# A helical minibinder for a polyprenyl-pyrophosphate binding protein

Our target was a polyprenyl-pyrophosphate binding protein from Alphaproteobacteria, possibly a single domain of it.

Target sequence: MKKIILSTVFALGLSVSAVKAEPVQYHFDKSHSSIEFRINHLGFSNFQGEFQGFDGTLLFDEAKPENSSVNVTIDAASIDTDVAALDAHLKKADFFDVAKFPTLSFKSKSIKVTGENTGEITGDLTLHGVTKEVVLLTTLNKAALHPMMKVPAVGFSASTTIKRSDFGVSAYVPAVGDEVTIRIETEAHAK

Our 64-residue minibinder started as: QMSIPEQLIMLMILADEGKITEEELDEMERELRARAIREGASEETLRLLRMFFEEVRRKLREKQ

Modelled complex:
């Protein structure tokens, strides 16, 4: 009697790996981003300026924003109040002392979602060589494909208020206000 | 027509550069205080103005 050869059935195990959502790296569009400050004091008008030079990384997880992070370095010498004499003065030892402290930095530590498009970024601000924890009140304005560049883009607004004396920048306090309002507008694009 | 805050910024800069004398600071203080009073400045505002000029004098003396 002839031998019947039956083909071996291979059990193909399909393992479905769970795809974890991971933060996407975004790069700041410096031409559509600003870091502005205002000195807020009672009975006086505000004066304001911005920092023109900054760079950093945004890791944004749209599905789970709490997994996101941000790290920014700011060139202290890039301060711009539209008044050249005031810019020069603010760079001196009484204020930013840019010869000794050439950079400011912000390093996020945690993110708390507070609403549909709002959150709080807690992180370390280093200014004038002093590091203090601050909270950025943040709004996601838009997350979409950029209409002209055709890459994922995000827009954020953020703000915080600090006391400059907490960072050792106390010249003329309280006559020149201690509270500084920082406002950030940023656009960033994915690689 | 510079506002009082704008004038204070300019005085701060001039003193840092050593381009103003204590006599000129005293005259400017009298003028700005008189203007602030005419414009209805509070006692707190006048105290802050005095403190500002005290600090400008201190910094100017450091430039000697």
């Amino acid at each position: 009697m002839k031998k019947i050869i039956l083909s071996t059935v291979f059990a193909l195990g399909l393992s479905v790996s769970a795809v974890k959502a991971e933060p996407v790296q975004y790069h700041f569009d410096k031409s559509h981003s600003s870091i502005e400050f205002r000195i807020n004091h009672l009975g006086f008008s505000n004066f304001q300026g911005e920092f023109q030079g900054f760079d950093g990384t945004l890791l944004f997880d749209e599905a789970k924003p709490e997994n996101s992070s941000v790290n920014v370095t700011i060139d202290a010498a890039s301060i711009d109040t539209d008044v050249a004499a005031l810019d020069a003065h603010l760079k001196k030892a009484d204020f930013f002392d840019v010869a000794k402290f050439p950079t400011l930095s912000f390093k996020s530590k945690s993110i708390k979602v507070t609403g549909e498009n709002t959150g709080e970024i807690t992180g370390d601000l280093t200014l004038h060589g002093v590091t203090k924890e601050v909270v950025l009140l943040t709004t996601l304005n838009k997350a979409a494909l950029h209409p002209m560049m055709k890459v994922p883009a995000v827009g954020f607004s953020a703000s915080t208020t600090i006391k400059r004396s907490d960072f050792g920048v106390s010249a003329y306090v309280p006559a020149v206000g201690d509270e500084v309002t920082i406002r950030i507008e940023t656009e960033a694009h994915a690689k | 027509q510079m506002s009082i805050p704008e004038q204070l910024i300019m005085l701060m800069i001039l003193a840092d550069e050593g381009k103003i004398t204590e006599e000129e600071l005293d005259e400017m203080e009298r003028e700005l205080r008189a203007r602030a009073i005419r414009e209805g400045a509070s006692e707190e505002t006048l105290r802050l103005l005095r403190m500002f000029f005290e600090e400008v004098r201190r910094k100017l003396r450091e430039k000697q």

The site comprised a strand and loop around the target's His41 to Phe44, a helix and loop from Ala85 to Phe95, and a loop around Tyr172. The binder faced it with its first and third helices. Every structure and binding effect here was inferred by computation, not observed in an experiment.

Each trial modified the working design, the best so far, and was compared with it. Substitutions carried forward only where I say so.

## Helix 1 and the target's His41 strand

Trial 1 was Leu8→Ala + Ile9→Thr. The binder's Leu8 had no steady contact, while Ile9 lay against the target's Phe47 and Leu86. Predicted affinity improved, and both substitutions entered the working design. Ala8 grazed the target's Leu42, and Thr9 hydrogen-bonded to its His41. The binder's Leu49 and Phe52 also reached Leu42. Smaller side chains may have let the helices settle closer, though neither substitution was tested alone.

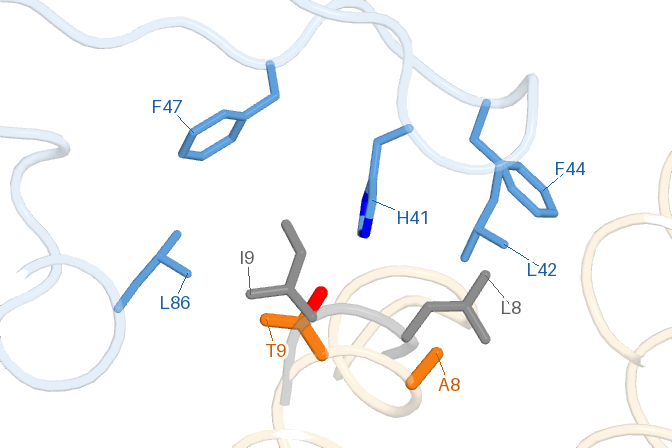
Ile9→Thr and Leu8→Ala near the target's His41, Leu42 and Leu86, with old side chains gray, new ones orange and target residues blue. In every panel, a dashed line is a polar contact in that particular model; the description keeps to bonds found in a majority of the models.

## The target's His89, Lys92 and Asp94

Trial 2 was Leu49→Met + Lys59→Tyr. Leu49 touched the target's Leu42, and Lys59 lay along its Tyr172 and formed a salt bridge with its Asp94. The pair was predicted to be unfavorable for binding. Met49 kept its contact and Tyr59 hydrogen-bonded to Asp94, but the charge pairing was gone, as was a hydrogen bond from the binder's Glu55 to the Tyr172 backbone. Either loss could have mattered.

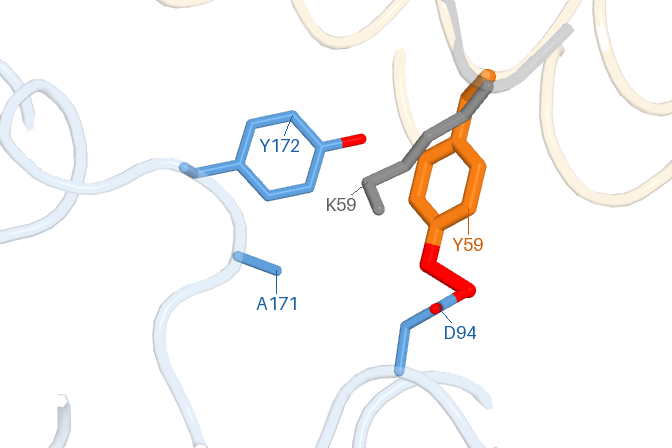
Lys59→Tyr beside the target's Asp94 and Tyr172.

Trial 3, Asp16→Pro, replaced a residue that hydrogen-bonded to the target's His89 and paired with its Lys92. In this binder, it reduced modelled binding. Proline only brushed His89, and Thr9 lost its bond to the target's His41. The binder's Glu17 picked up Lys92, but that apparently could not offset the lost hydrogen bonds and proline's tendency to distort a helix.

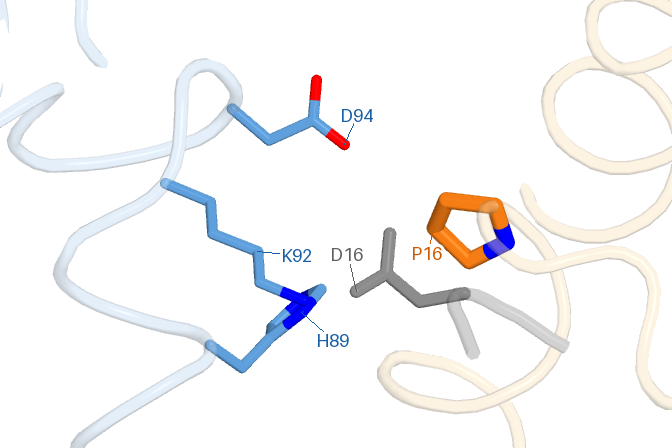
Asp16→Pro near the target's His89 and Lys92.

Trial 4 combined Ala8→Ile + Asp16→Thr. Ala8 skimmed the target's Leu42, and Asp16 held its His89 and Lys92. The binder's predicted hold loosened sharply. Ile8 packed against Leu42 and Thr16 against His89, but position 16 lost its polar bonds, and the binder's Pro5, Thr9 and Ile13 each lost contact with a partner. Helix 1 had probably shifted.

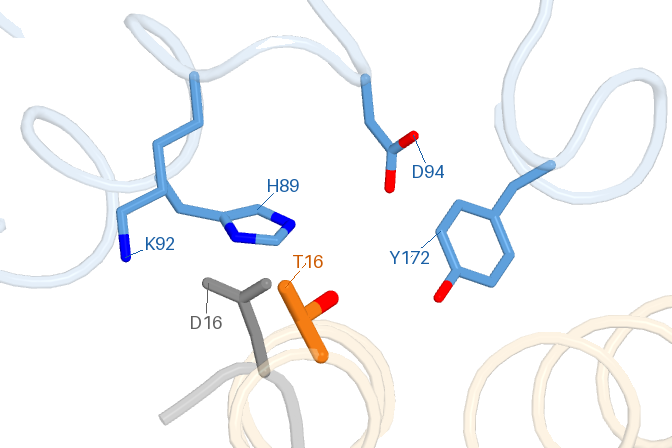
Asp16→Thr near the target's His89, Lys92 and Asp94.

Trial 5 was Ile13→Phe + Thr45→Phe. Ile13 rested on the target's Ala85 and Leu86, and Thr45 on its Phe44. Computed affinity worsened greatly, and no reliable bound arrangement emerged. The rings may have been too bulky, but there were no contacts to check that against.

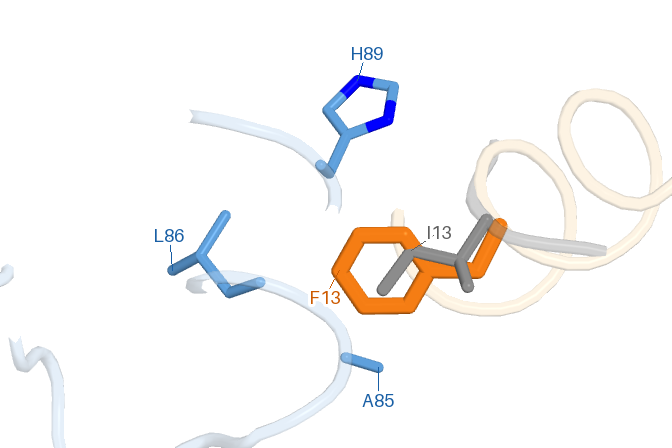
Ile13→Phe with the target's Ala85, Leu86 and His89.

Trial 6 made Lys59→Ile alone, at the residue bridging to the target's Asp94 and touching its Tyr172. This was unfavorable for predicted binding. Isoleucine kept the Tyr172 contact but gave up Asp94, suggesting that lysine's charge contributed something hydrophobic packing could not replace.

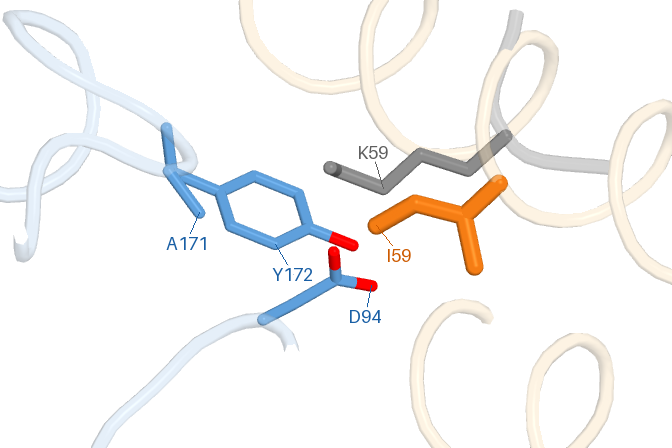
Lys59→Ile beside the target's Asp94 and Tyr172.

Trial 7 paired Ile13→Val + Lys59→Glu. Ile13 met the target's Ala85 and Leu86, while Lys59 met its Asp94 and Tyr172. Together they reduced computed binding. Val13 touched Ala85 and His89 of the target. Glu59 hydrogen-bonded to Tyr172, but the binder's Glu55 lost its bond there, and negative charge now faced Asp94, a likely source of repulsion.

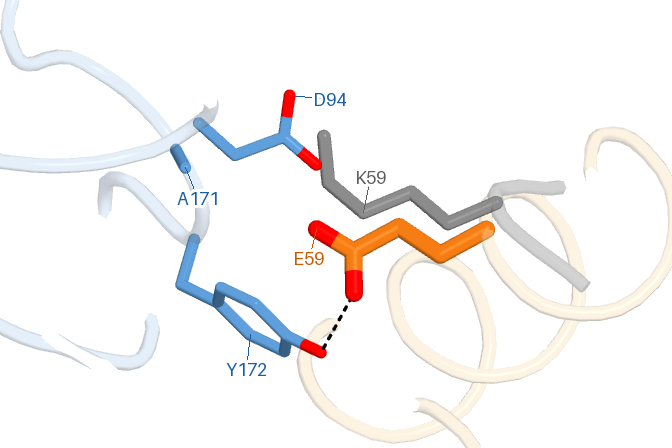
Lys59→Glu beside the target's Asp94 and Tyr172.

## Helix 3 and the target's Tyr172 loop

Trial 8 was Leu48→Phe + Val56→Phe. Leu48 nestled among the target's Leu42, Pro174 and Ala175, and Val56 touched its Tyr172. The modelled hold weakened drastically, leaving the binder's placement uncertain. Crowding against the loop was plausible, though I could not assign it to either ring.

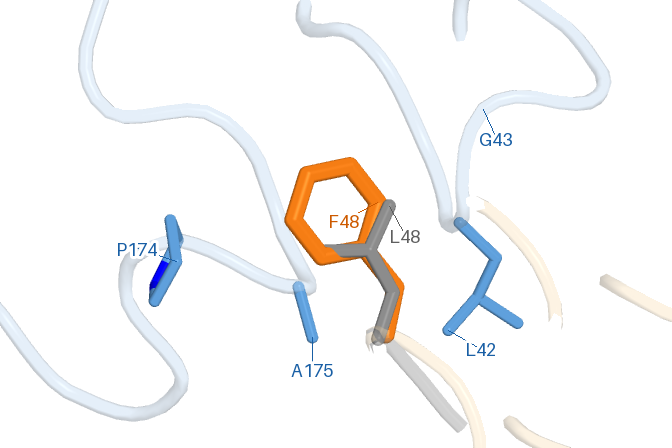
Leu48→Phe with the target's Leu42, Pro174 and Ala175.

Trial 9 was Phe52→Val + Lys59→Gln. Phe52 spanned the target's Leu42, Tyr172, Ala175 and Val176, and Lys59 paired with its Asp94. Predicted affinity fell steeply, with no dependable model of the complex. Removing a large hydrophobic anchor and a charge together may have left too little to position helix 3.

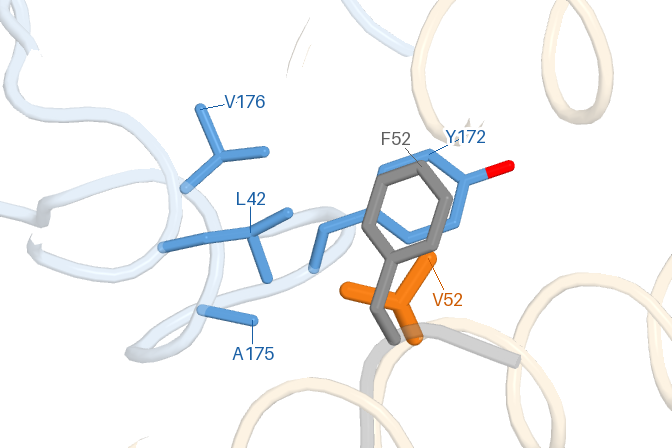
Phe52→Val with the target's Leu42, Tyr172, Ala175 and Val176.

Trial 10 isolated Lys59→Glu, again at the contact with the target's Asp94 and Tyr172. It was computed to be unfavorable for binding. Glutamate hydrogen-bonded to Tyr172 but sat near the like charge of Asp94. Every replacement at 59 had removed the positive charge and fared worse, which pointed to the salt bridge.

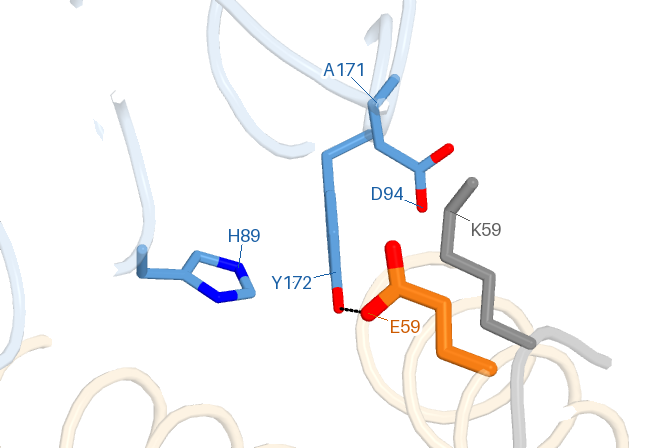
Lys59→Glu with the target's His89, Asp94 and Tyr172.

## The hydrophobic face, from the target's Phe44 to Tyr172

Trial 11, Ile4→Tyr, changed a residue lying against the target's Phe44. In this binder, it lowered predicted binding. Tyrosine still met Phe44, and Ala8 reached the target's His41, but Pro5 left Phe44, Thr9 lost its hydrogen bond, and Ile13 left the target's Leu86. The larger ring seemed to displace helix 1.

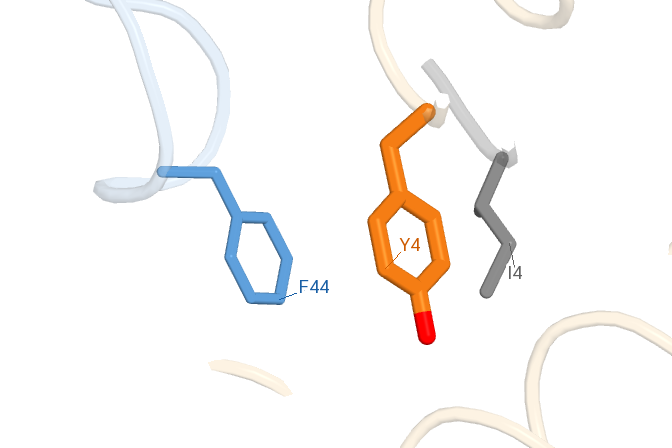
Ile4→Tyr beside the target's Phe44.

Trial 12 was Asp16→Ile + Leu48→Val. Asp16 bonded to the target's His89 and Lys92, while Leu48 contacted its Leu42, Pro174 and Ala175. The predicted grip became far weaker, and no trustworthy placement was found. Lost polar bonds, valine's shorter reach, or both could have been responsible.

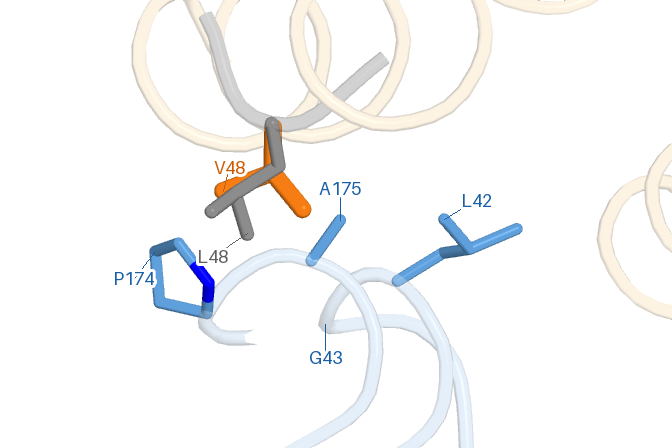
Leu48→Val with the target's Leu42, Pro174 and Ala175.

Trial 13 was Ile4→Met + Phe52→Met. Ile4 touched the target's Phe44, and Phe52 lay between its Leu42 and the Tyr172 loop. Modelled affinity worsened greatly, again without a convincing complex. Flexible methionine may have been a poor substitute for the flat ring, although position 4 could also have contributed.

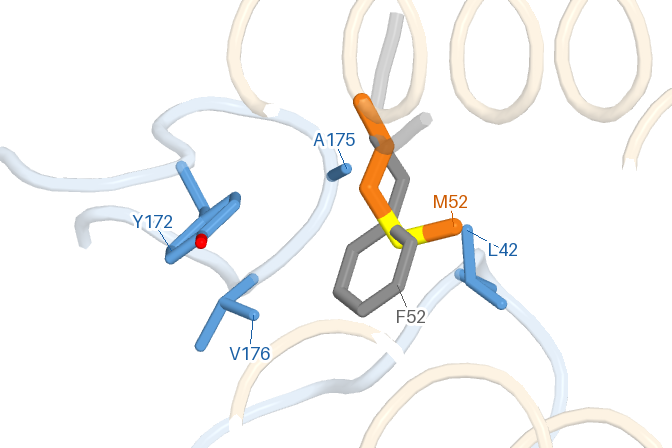
Phe52→Met with the target's Leu42, Tyr172 and Ala175.

Trial 14, Val56→Ala, trimmed a residue touching the target's Tyr172. It was favorable for predicted binding and joined the working design. Alanine kept that contact, Asp16 gained a hydrogen bond to Tyr172, and Met12 moved from the target's His89 to its Phe95. Asp16 gave up its salt bridge to the target's Lys92, and Phe52 left its Leu42. I inferred that alanine, which also suits helices, gave Tyr172 room to fit better.

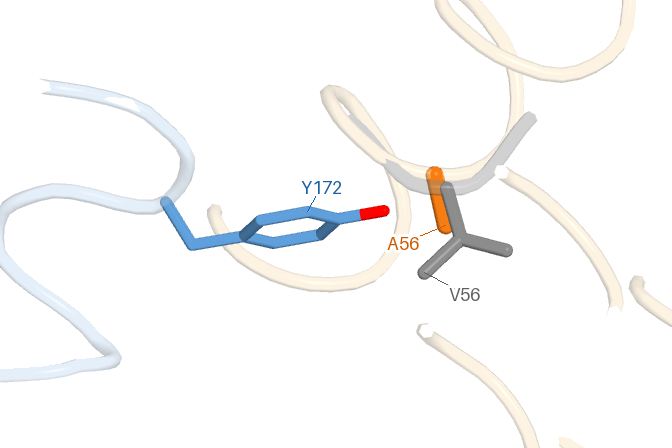
Val56→Ala beside the target's Tyr172.

## The target's Gly43 and Phe44

Trial 15 was Thr45→Leu, where the binder's threonine rested on the target's Phe44. In this design, it greatly reduced computed binding. Leucine touched both Phe44 and the target's Leu42, so the contacts did not explain the loss.

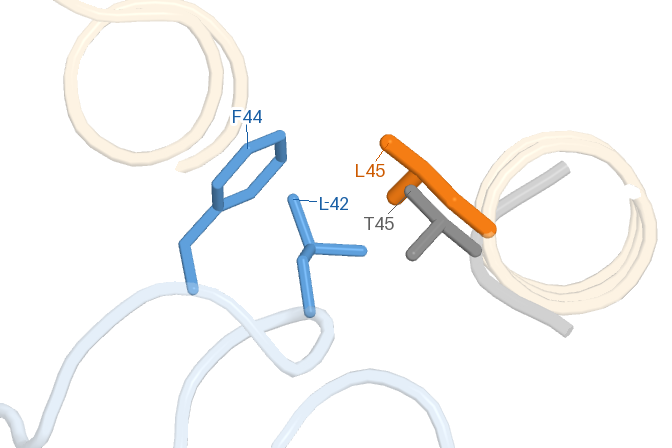
Thr45→Leu beside the target's Leu42 and Phe44.

Trial 16 combined Thr45→Gln + Met51→Leu, at residues touching the target's Phe44 and Pro174, respectively. The predicted hold tightened, and both were carried into the working design. Gln45 kept Phe44 and hydrogen-bonded to the backbone of the target's Gly43. Leu51 stayed on Pro174, and Phe52 regained the target's Leu42. An amide reaching a loop backbone was a plausible benefit, but the credit belonged to the pair.

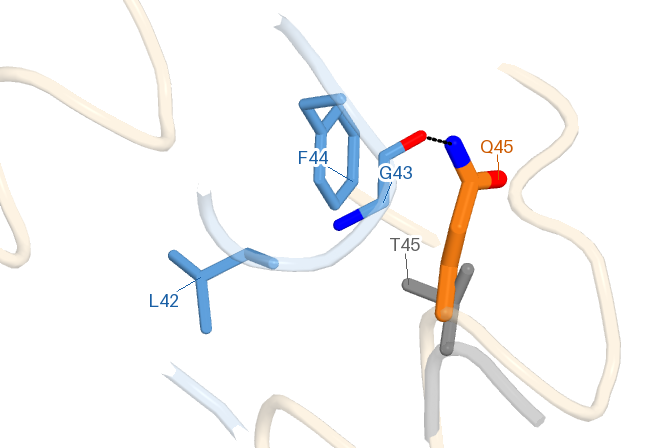
Thr45→Gln beside the target's Leu42, Gly43 and Phe44.

## Helix 1 and the target's Ala85 to Phe95

Trial 17 was Met12→Gln + Gln45→Tyr. Met12 packed against the target's Phe95 and Tyr172, while Gln45 bonded to its Gly43 and touched its Phe44. Predicted affinity dropped sharply. Gln12 kept only Tyr172. Tyr45 touched the target's Leu42 and Phe44 without the backbone bond, and the binder's Ile4 and Pro5 came off Phe44. A polar group among aromatic rings and a bulky ring at 45 may both have hurt.

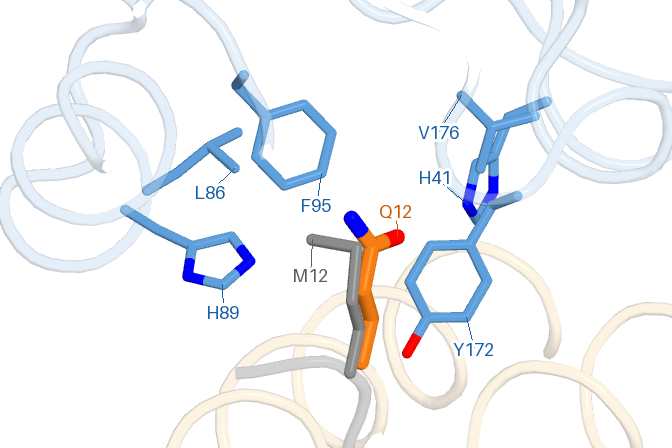
Met12→Gln near the target's His89, Phe95 and Tyr172.

Trial 18 was Ile13→Lys + Glu17→Asp. Ile13 lay on the target's Ala85 and His89, while Glu17 hydrogen-bonded to His89 and paired with the target's Lys92. The combination was strongly unfavorable for modelled binding. Lys13 kept the same neighbors, and the shorter Asp17 retained the salt bridge but lost His89. That lost bond, or a charge at a packing position, could have explained the decline.

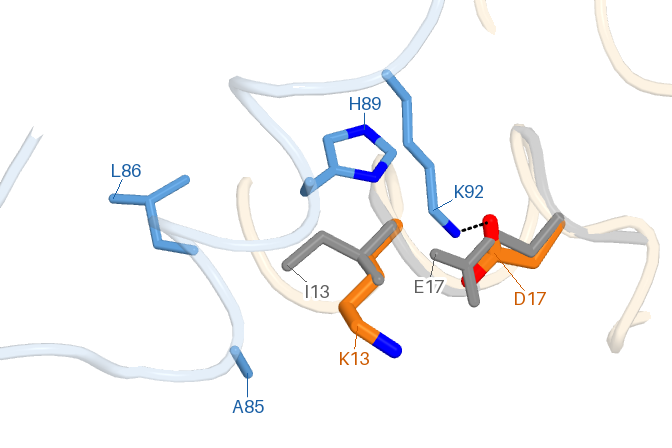
Ile13→Lys and Glu17→Asp with the target's Ala85, His89 and Lys92.

## The whole interface

The best design came from trial 16 and carried Leu8→Ala + Ile9→Thr + Thr45→Gln + Met51→Leu + Val56→Ala. It was predicted to bind far better than the start, with a confidently modelled interface.

Final sequence: QMSIPEQATMLMILADEGKITEEELDEMERELRARAIREGASEEQLRLLRLFFEEARRKLREKQ

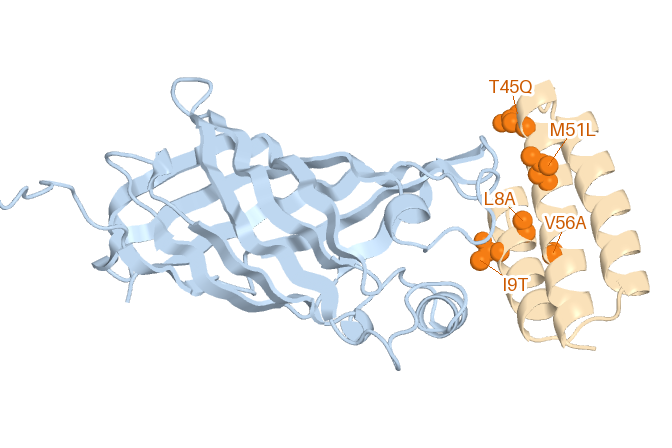
The final complex, with the target pale blue, the binder pale orange and side chains that differ from the start as orange spheres.

So what did this target want? The predictions favored a closely fitted hydrophobic center: the binder's Leu48 and Phe52 between the target's Leu42 and Tyr172 loop, flanked by Leu49 and Leu51. On helix 1, they favored Ile4 and Pro5 against the target's Phe44, Met12 against its Phe95 and Tyr172, and Ile13 against its Ala85 and His89. Small alanines suited binder positions 8 and 56.

Around that center, they favored polar side chains with specific target partners: Thr9 for His41, Asp16 for His89 and Tyr172, Glu17 for His89 and Lys92, Gln45 and Glu55 for the Gly43 and Tyr172 backbones, and a positive Lys59 for Asp94.

They argued against tyrosine at binder position 4, proline at 16, leucine at 45, and losing the positive charge at 59. Less certainly, since these changes came in pairs, they discouraged new aromatic rings at 13, 45, 48 and 56, polar residues at 12 and 13, and smaller side chains at 48 and 52.